Client: My target is a DUF2977 domain-containing protein, with this sequence: MKVLLNEQGYVVSYALEGDLLDAVEAAEPADLSHFEEHFTAYRVQDGVLVFDDAQAAAEQAEAAKTAYRQRRQTECFPVINRGRLWYDALTGEQLSELKTWYRAWLDGTNTQTIPEKPEWLT

The starting design is a 69-residue minibinder: QGNLADIFGHDPRIRLPSGEISDVTFAIYADVERREVLEVSVKDNDSPEPLSEAELRAVAQQIFERHVN

Structure prediction before any mutation:
């Protein structure tokens, strides 16, 4: 199997058929389905594709943070950015609840915690 | 099928037609002799929305030139 590696030695791309630019040769992985799903967490050691559990965990953690940030951008920031007239219509209690919810969104990336939206918020 | 390539990969710096740079996972099926993309599939890892057909066509050549020998 032809694979292309990054500077850190992890697989960037692979060819099931044909050749890659600047590819290296490795033995076909024993579990091709797992390789196809997780190839960016594989390294080549002595001509063999080896799964790096730590790299896979790190990639998964970063993907989860990216998904969290995308959800925050869709669900939270449009509310926060509604403008002065909307803010002026809030009670003091509503504003306090909104600030708590916003802070929870800002702090929740590492814990993957989706804060509960205030009941009055539409 | 010595003139065909079936290549799968990851490219963190694909330029979209919008001008934005995106991280993508791709599959490309190409005729290496004719240097022609036959099929392409692209997942934009920075967006939950799939690429449009026009966006796929625009990035297919970029992927081919960077990854196919």
């Amino acid at each position: 199997m032809k694979v292309l590696l990054n500077e850190q030695g992890y697989v960037v791309s692979y060819a099931l058929e044909g050749d890659l630019l600047d590819a290296v040769e490795a033995a076909e992985p024993a579990d091709l389905s797992h390789f196809e799903e997780h190839f960016t967490a594989y390294r080549v050691q002595d001509g063999v594709l080896v799964f790096d559990d730590a790299q896979a965990a790190a990639e998964q953690a970063e993907a989860a943070k990216t998904a969290y940030r995308q959800r925050r951008q869709t669900e939270c920031f449009p509310v926060i950015n509604r403008g002065r007239l909307w803010y002026d219509a809030l009670t003091g209690e509503q504003l306090s609840e909104l600030k708590t919810w916003y802070r929870a969104w800002l702090d929740g990336t590492n814990t993957q915690t989706i804060p509960e939206k205030p009941e009055w918020l539409t | 099928q010595g003139n065909l390539a079936d290549i799968f990969g990851h490219d963190p710096r694909i330029r979209l037609p919008s001008g934005e740079i995106s991280d993508v996972t791709f599959a490309i099926y190409a005729d290496v002799e004719r240097r022609e993309v036959l099929e392409v599939s692209v997942k934009d890892n920075d967006s939950p929305e799939p690429l449009s057909e026009a966006e796929l066509r625009a990035v297919a050549q970029q992927i081919f030139e960077r990854h196919v020998n």

How does it sit on the target?

Consultant: That is uncertain, because the predictions do not settle on a reliable placement for it. Every structure and outcome we discuss is computed, and none comes from measurement. The starting design is our first working design, and each candidate is made from the working design and compared with it.

Client: What is the expected binding outcome of I7K, in the binder's first strand?

Consultant: Probably diminished binding, so I7 stays. A branched hydrophobic side chain becomes a long, charged one. Neither version has a dependable pose, so I cannot point to a lost contact.

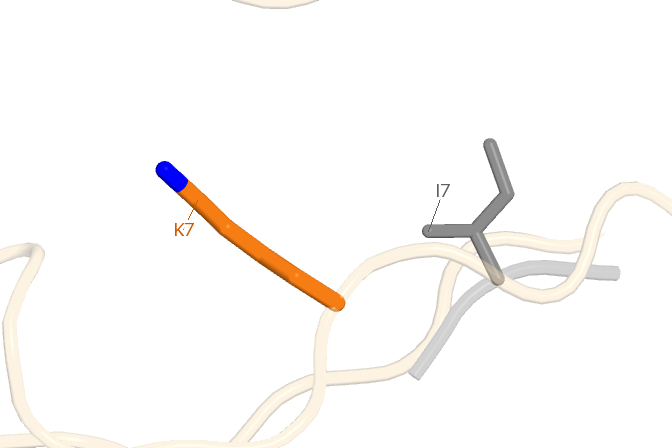
Binder mutation I7K, with the old binder laid onto the new pose, the old side chain gray and the new one orange; target residues would be blue, but none is close enough to draw. The close-ups each come from a single predicted structure, whose polar contacts are dashed; the text follows the consensus of the predictions, so the two can differ.

Client: If F8S, next along that strand, were the only difference, would binding remain the same?

Consultant: No, it is predicted to decrease, and we keep F8. Serine replaces a large aromatic ring with a small polar group. Losing nonpolar surface may be the cost, though the placement remains uncertain.

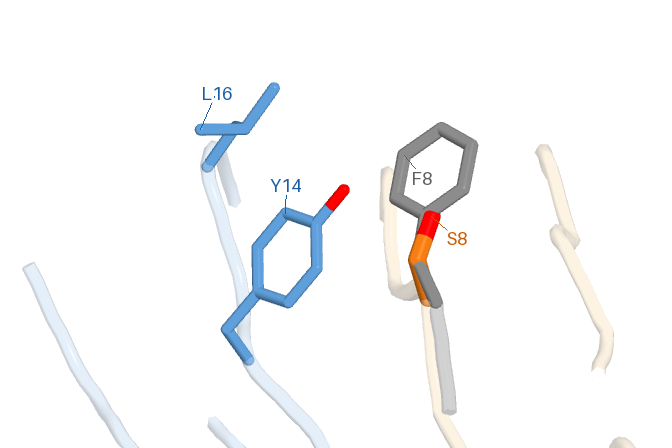
Binder mutation F8S, with target residues Y14 and L16.

Client: Is it fair to say that the N69Y candidate outperforms the working design?

Consultant: No, predicted performance is on par, so N69 stays. An aromatic ring in place of the amide at the binder's loop-like tail leaves the pose unresolved.

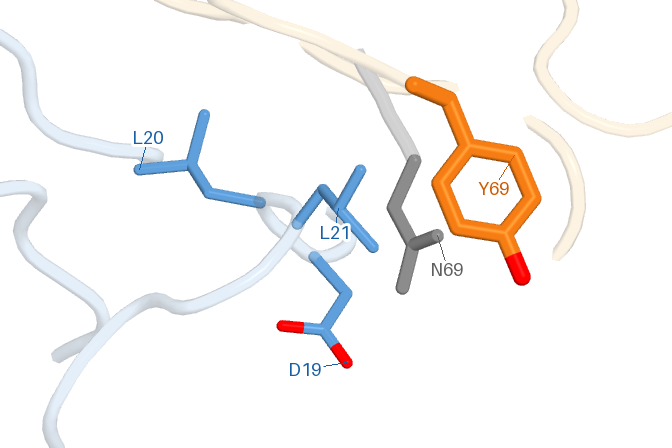
Binder mutation N69Y, with target residues D19, L20 and L21.

Client: In which direction does I7T push binding?

Consultant: Downward, by prediction, so it is dropped. Threonine keeps the branching that suits a strand, but is smaller and more polar. Together with I7K, this suggests that hydrophobic character matters here, although no trustworthy pose confirms it.

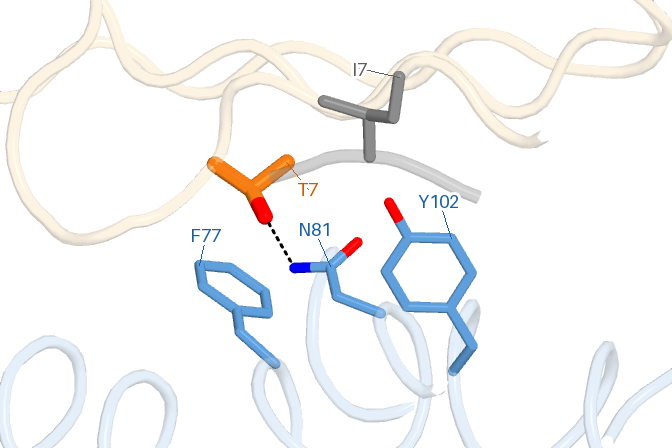
Binder mutation I7T, with the old binder laid onto the new pose and target residues F77, N81 and Y102.

Client: Does Q1I strengthen the binder's hold on the target?

Consultant: No, predicted binding stays roughly where it is, and we keep Q1. Making the first residue of the opening loop hydrophobic does not settle the placement.

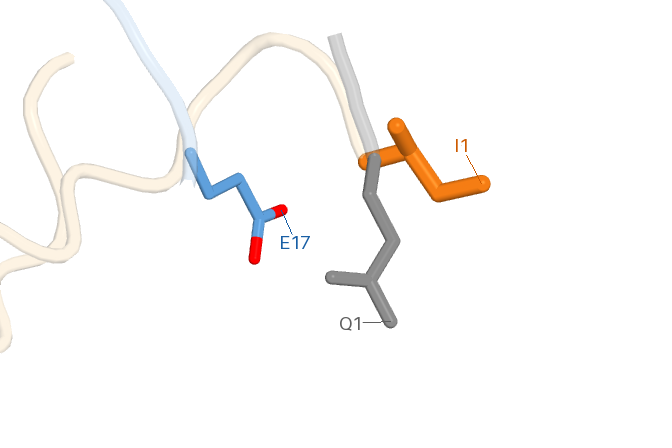
Binder mutation Q1I, with target residue E17.

Client: Does the Q1R candidate bind more tightly than the working design?

Consultant: No, it is expected to bind about as tightly, so Q1 stays again. The pose is still unclear. Amide, hydrophobic and positive side chains fare alike, which suggests this position contributes little.

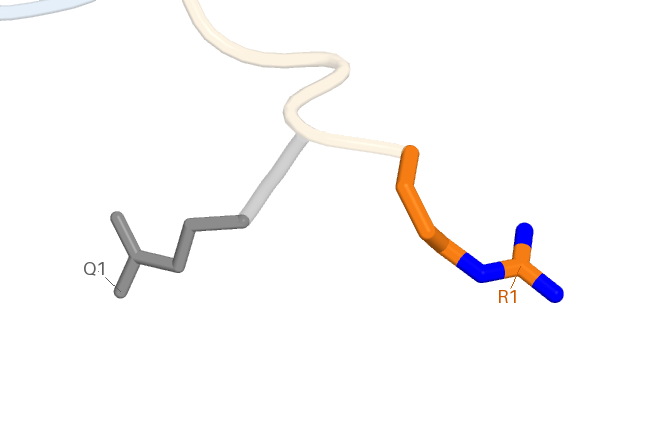
Binder mutation Q1R, with the old binder laid onto the new pose and no target residue near enough to draw.

Client: What outcome is expected from I7M/F8W?

Consultant: Probably weaker binding, and neither mutation is kept. The strand gets a flexible methionine and a larger ring, both still hydrophobic. With two changes and no reliable pose, I cannot assign the loss to either.

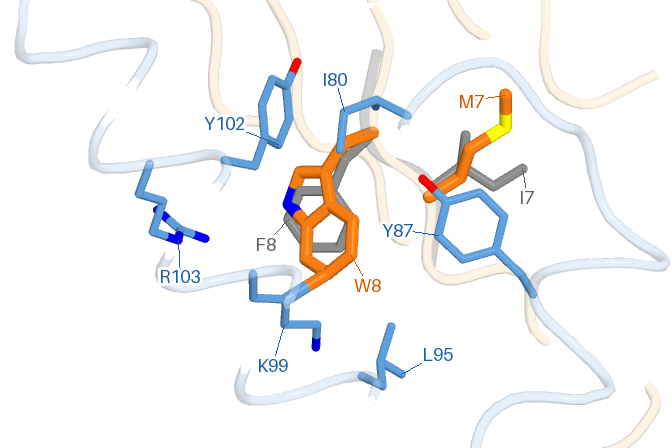
Binder mutations I7M/F8W, with the old binder laid onto the new pose and target residues I80, Y87, L95, K99, Y102 and R103.

Client: With L4R as the only difference, early in the binder's first strand, would binding remain the same?

Consultant: No, it is predicted to increase, and this becomes the working design. The binder now has a credible pose, with R4 just grazing target E17 and G18. Attraction to the acidic E17 is conceivable, but no salt bridge appears, and such light contact does not explain the gain.

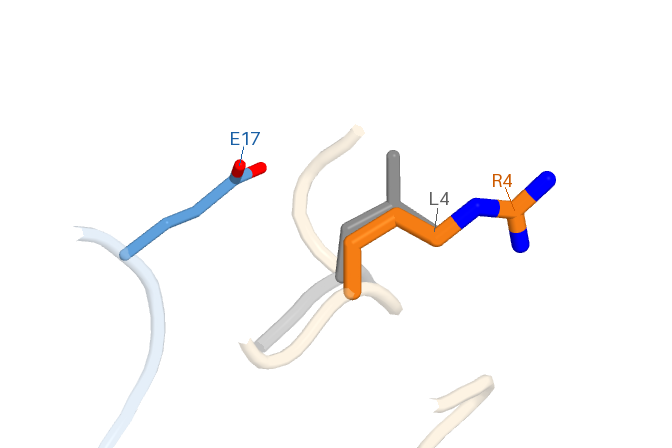
Binder mutation L4R, with target residue E17.

Client: Would you say H10R, farther along the strand, outperforms that design?

Consultant: Yes, in the predictions it does, so R10 is carried forward with R4. Both histidine and arginine make a backbone hydrogen bond to target V12 and rest against target F39 and T40, so the local contacts offer no clear reason. Elsewhere, binder H67 gains a hydrogen bond to target S13, and binder N69 to target D19. A subtle reseating of the binder may contribute.

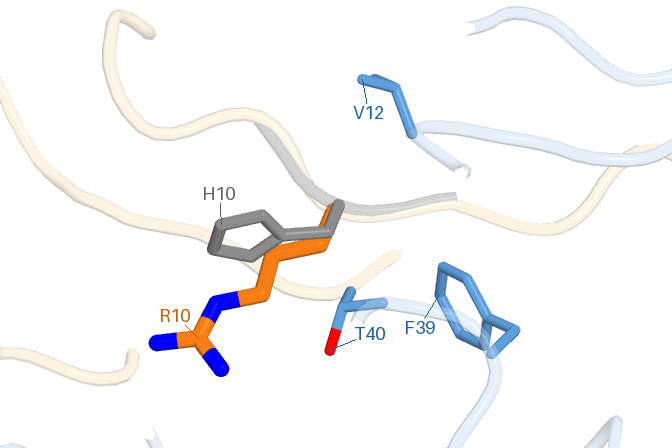
Binder mutation H10R, with target residues V12, F39 and T40.

Client: Which way does I7L push binding?

Consultant: Sharply downward, by prediction, so I7 stays. Isoleucine nestles against target A15 and L20, whereas with leucine the binder loses its dependable pose. The two have the same size and similar hydrophobicity, but isoleucine branches nearer the backbone and favors strands more. With I7K and I7T, I infer that this site needs both that shape and a nonpolar surface.

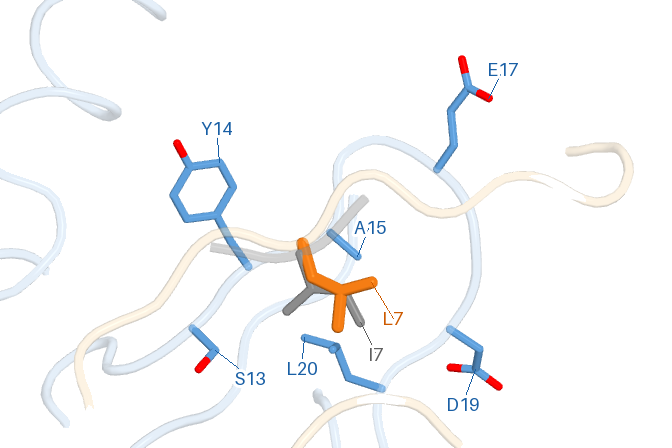
Binder mutation I7L, with target residues S13, Y14, A15, E17, D19 and L20.

Client: Does A5I, in the same strand, strengthen the hold?

Consultant: No, computed binding is roughly unchanged, and A5 stays. Alanine only brushes target E17 and G18, while isoleucine lies against target A15 and G18, and binder H67 gains contact with target L20. However, binder D6 loses its backbone hydrogen bonds to target L16 and E17, and binder I7 loses contact with A15. The added packing and the lost strand pairing may cancel.

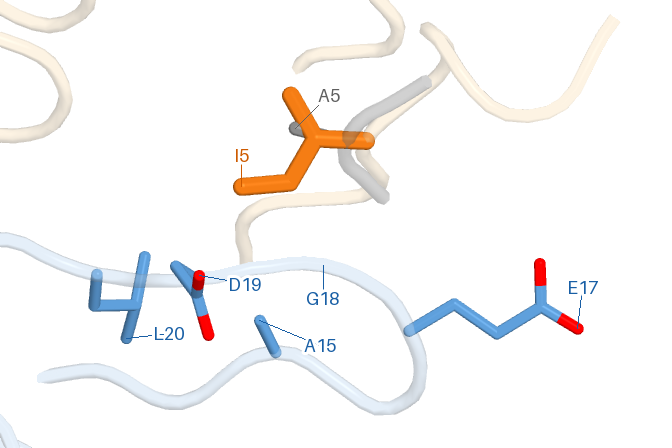
Binder mutation A5I, with target residues A15, E17, G18, D19 and L20.

Client: Does the G9I candidate bind more tightly than the working design?

Consultant: No, far less tightly in the predictions, so we keep G9. This strand glycine skims target V12, S13 and F39, and with isoleucine the placement becomes unreliable. Glycine has no side chain to accommodate, so its light contact may reflect a narrow gap that cannot take a bulky group.

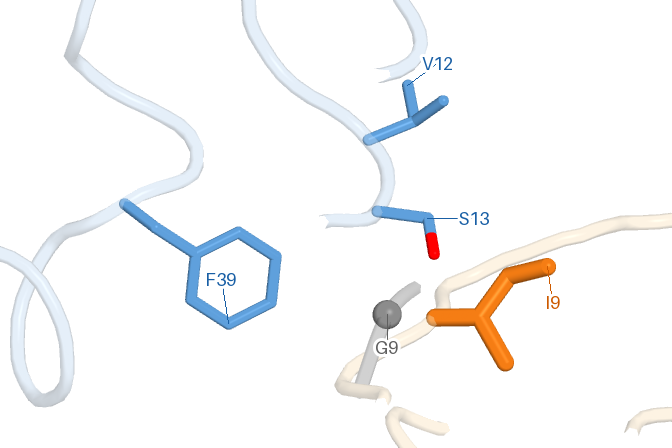
Binder mutation G9I, with target residues V12, S13 and F39.

Client: What is the expected outcome of E65R, in the binder's helix?

Consultant: Probably reduced binding, so E65 stays. Either side chain has only glancing contact with target L21. Elsewhere, binder I7 loses its packing against target A15, and binder N69 its hydrogen bond to target D19. The charge reversal may act indirectly, since the local contact does not explain the drop.

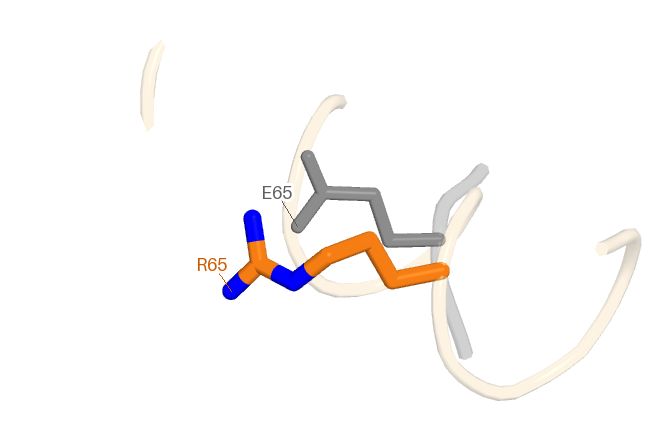
Binder mutation E65R, with no target residue close enough to draw.

Client: If H67L, also in the helix, were the only change, would binding stay the same?

Consultant: No, it is expected to increase, and L67 joins the working design. Histidine's hydrogen bond to target S13 gives way to leucine packing against target L20, while the backbone hydrogen bond to target L21 remains. Binder N69 loses its hydrogen bonds to target D19, and binder I7 its contact with target A15. Covering the hydrophobic L20 plausibly outweighs those losses.

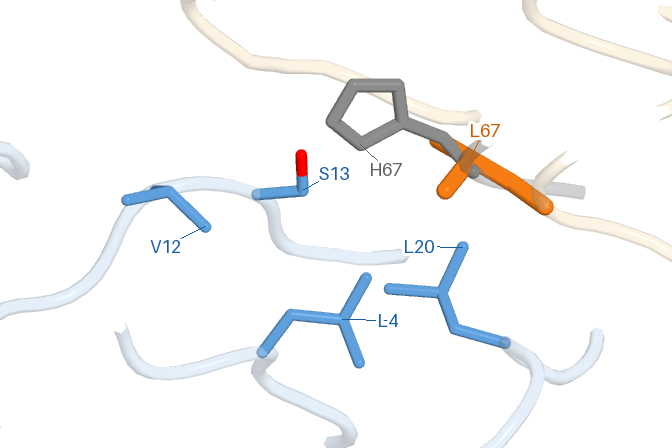
Binder mutation H67L, with target residues L4, V12, S13 and L20.

Client: Is it accurate to say that D46N outperforms the working design?

Consultant: No, the two are predicted to be on par, so D46 stays. In this binder loop, aspartate scarcely reaches target Q70, while the neutral asparagine version makes a hydrogen bond with it involving the backbone. Neither that bond nor the charge seems to matter much.

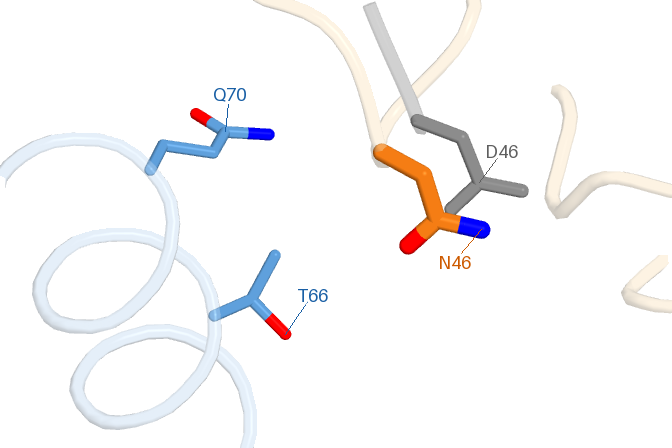
Binder mutation D46N, with target residues T66 and Q70.

Client: In which direction does D6R/L67Y move binding?

Consultant: Upward, by prediction, and both mutations are carried forward. In the strand, R6 keeps aspartate's backbone hydrogen bonds to target L16 and E17 and its packing against E17, and adds a salt bridge to that glutamate. In the helix, Y67 keeps the contacts with target L20 and L21, and its larger ring also reaches target L4 and S13.

Binder I7 regains target A15, binder N69 again hydrogen-bonds to target D19, and binder F8 gains a backbone hydrogen bond to target S13. Matching opposite charges and covering more surface could both help, but neither mutation appears alone, so the credit cannot be divided.

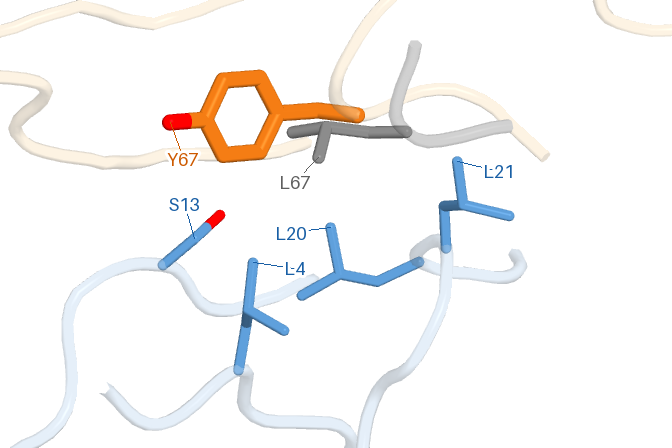
Binder mutation L67Y, with target residues L4, S13, L20 and L21.

Client: Does R4Y strengthen the binder's hold?

Consultant: No, modelled binding stays about level, and we keep R4. Tyrosine, like arginine, only grazes target E17 and G18, so positive charge is probably not essential at this strand position. Binder R6 also loses its salt bridge to E17 without an evident cost, which cautions against giving that bridge much weight.

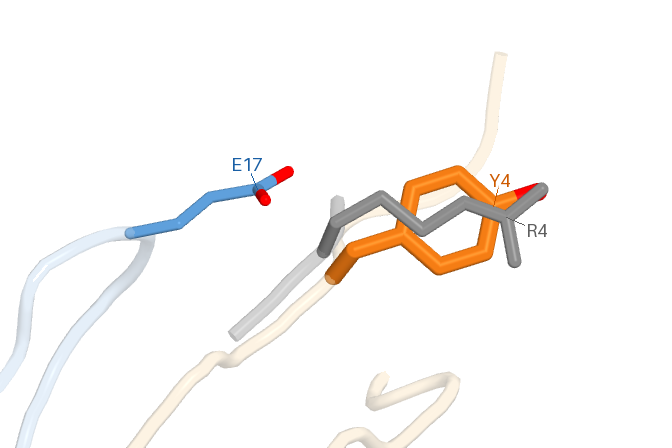
Binder mutation R4Y, with target residue E17.

Client: Which design comes out best overall?

Consultant: The one carrying L4R/D6R/H10R/H67Y relative to the start. It is predicted to bind far better than the starting design, with a confidently modelled interface. Its sequence is: QGNRARIFGRDPRIRLPSGEISDVTFAIYADVERREVLEVSVKDNDSPEPLSEAELRAVAQQIFERYVN

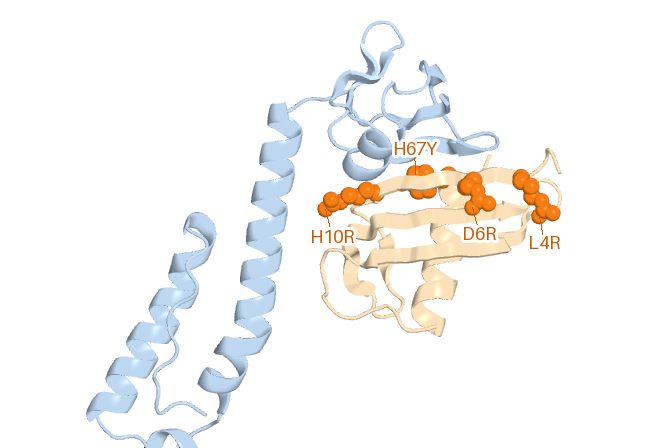
The whole final complex, with the target pale blue, the binder pale orange and the side chains that differ from the start as orange spheres.

Client: What does this target want from a binder?

Consultant: The predictions favor a binder strand that pairs, backbone to backbone, with target V12, Y14, L16 and E17. Along it, they favor isoleucine at 7 against target A15 and L20, phenylalanine at 8 against target Y14 and L16, glycine at 9, and arginine at 10 over target F39 and T40. At binder position 4, arginine fares better than leucine, and tyrosine about as well as arginine.

The other anchor is binder position 67 in the helix, where they favor a side chain that can cover target L20. The best combination has tyrosine there, with arginine at 6 beside the target's acidic E17. Binder D46 and P48 meet target Q70, and binder N69 meets target D19 and L21, but the mutations tried at 46 and 69, like those at 1 and 5, make little difference.

The predictions argue against lysine or threonine at 7, serine at 8, the I7M/F8W pair and arginine at 65. Above all, they disfavor leucine at 7 and a bulky isoleucine at 9, so the middle of the strand appears to need a close match in shape as well as chemistry.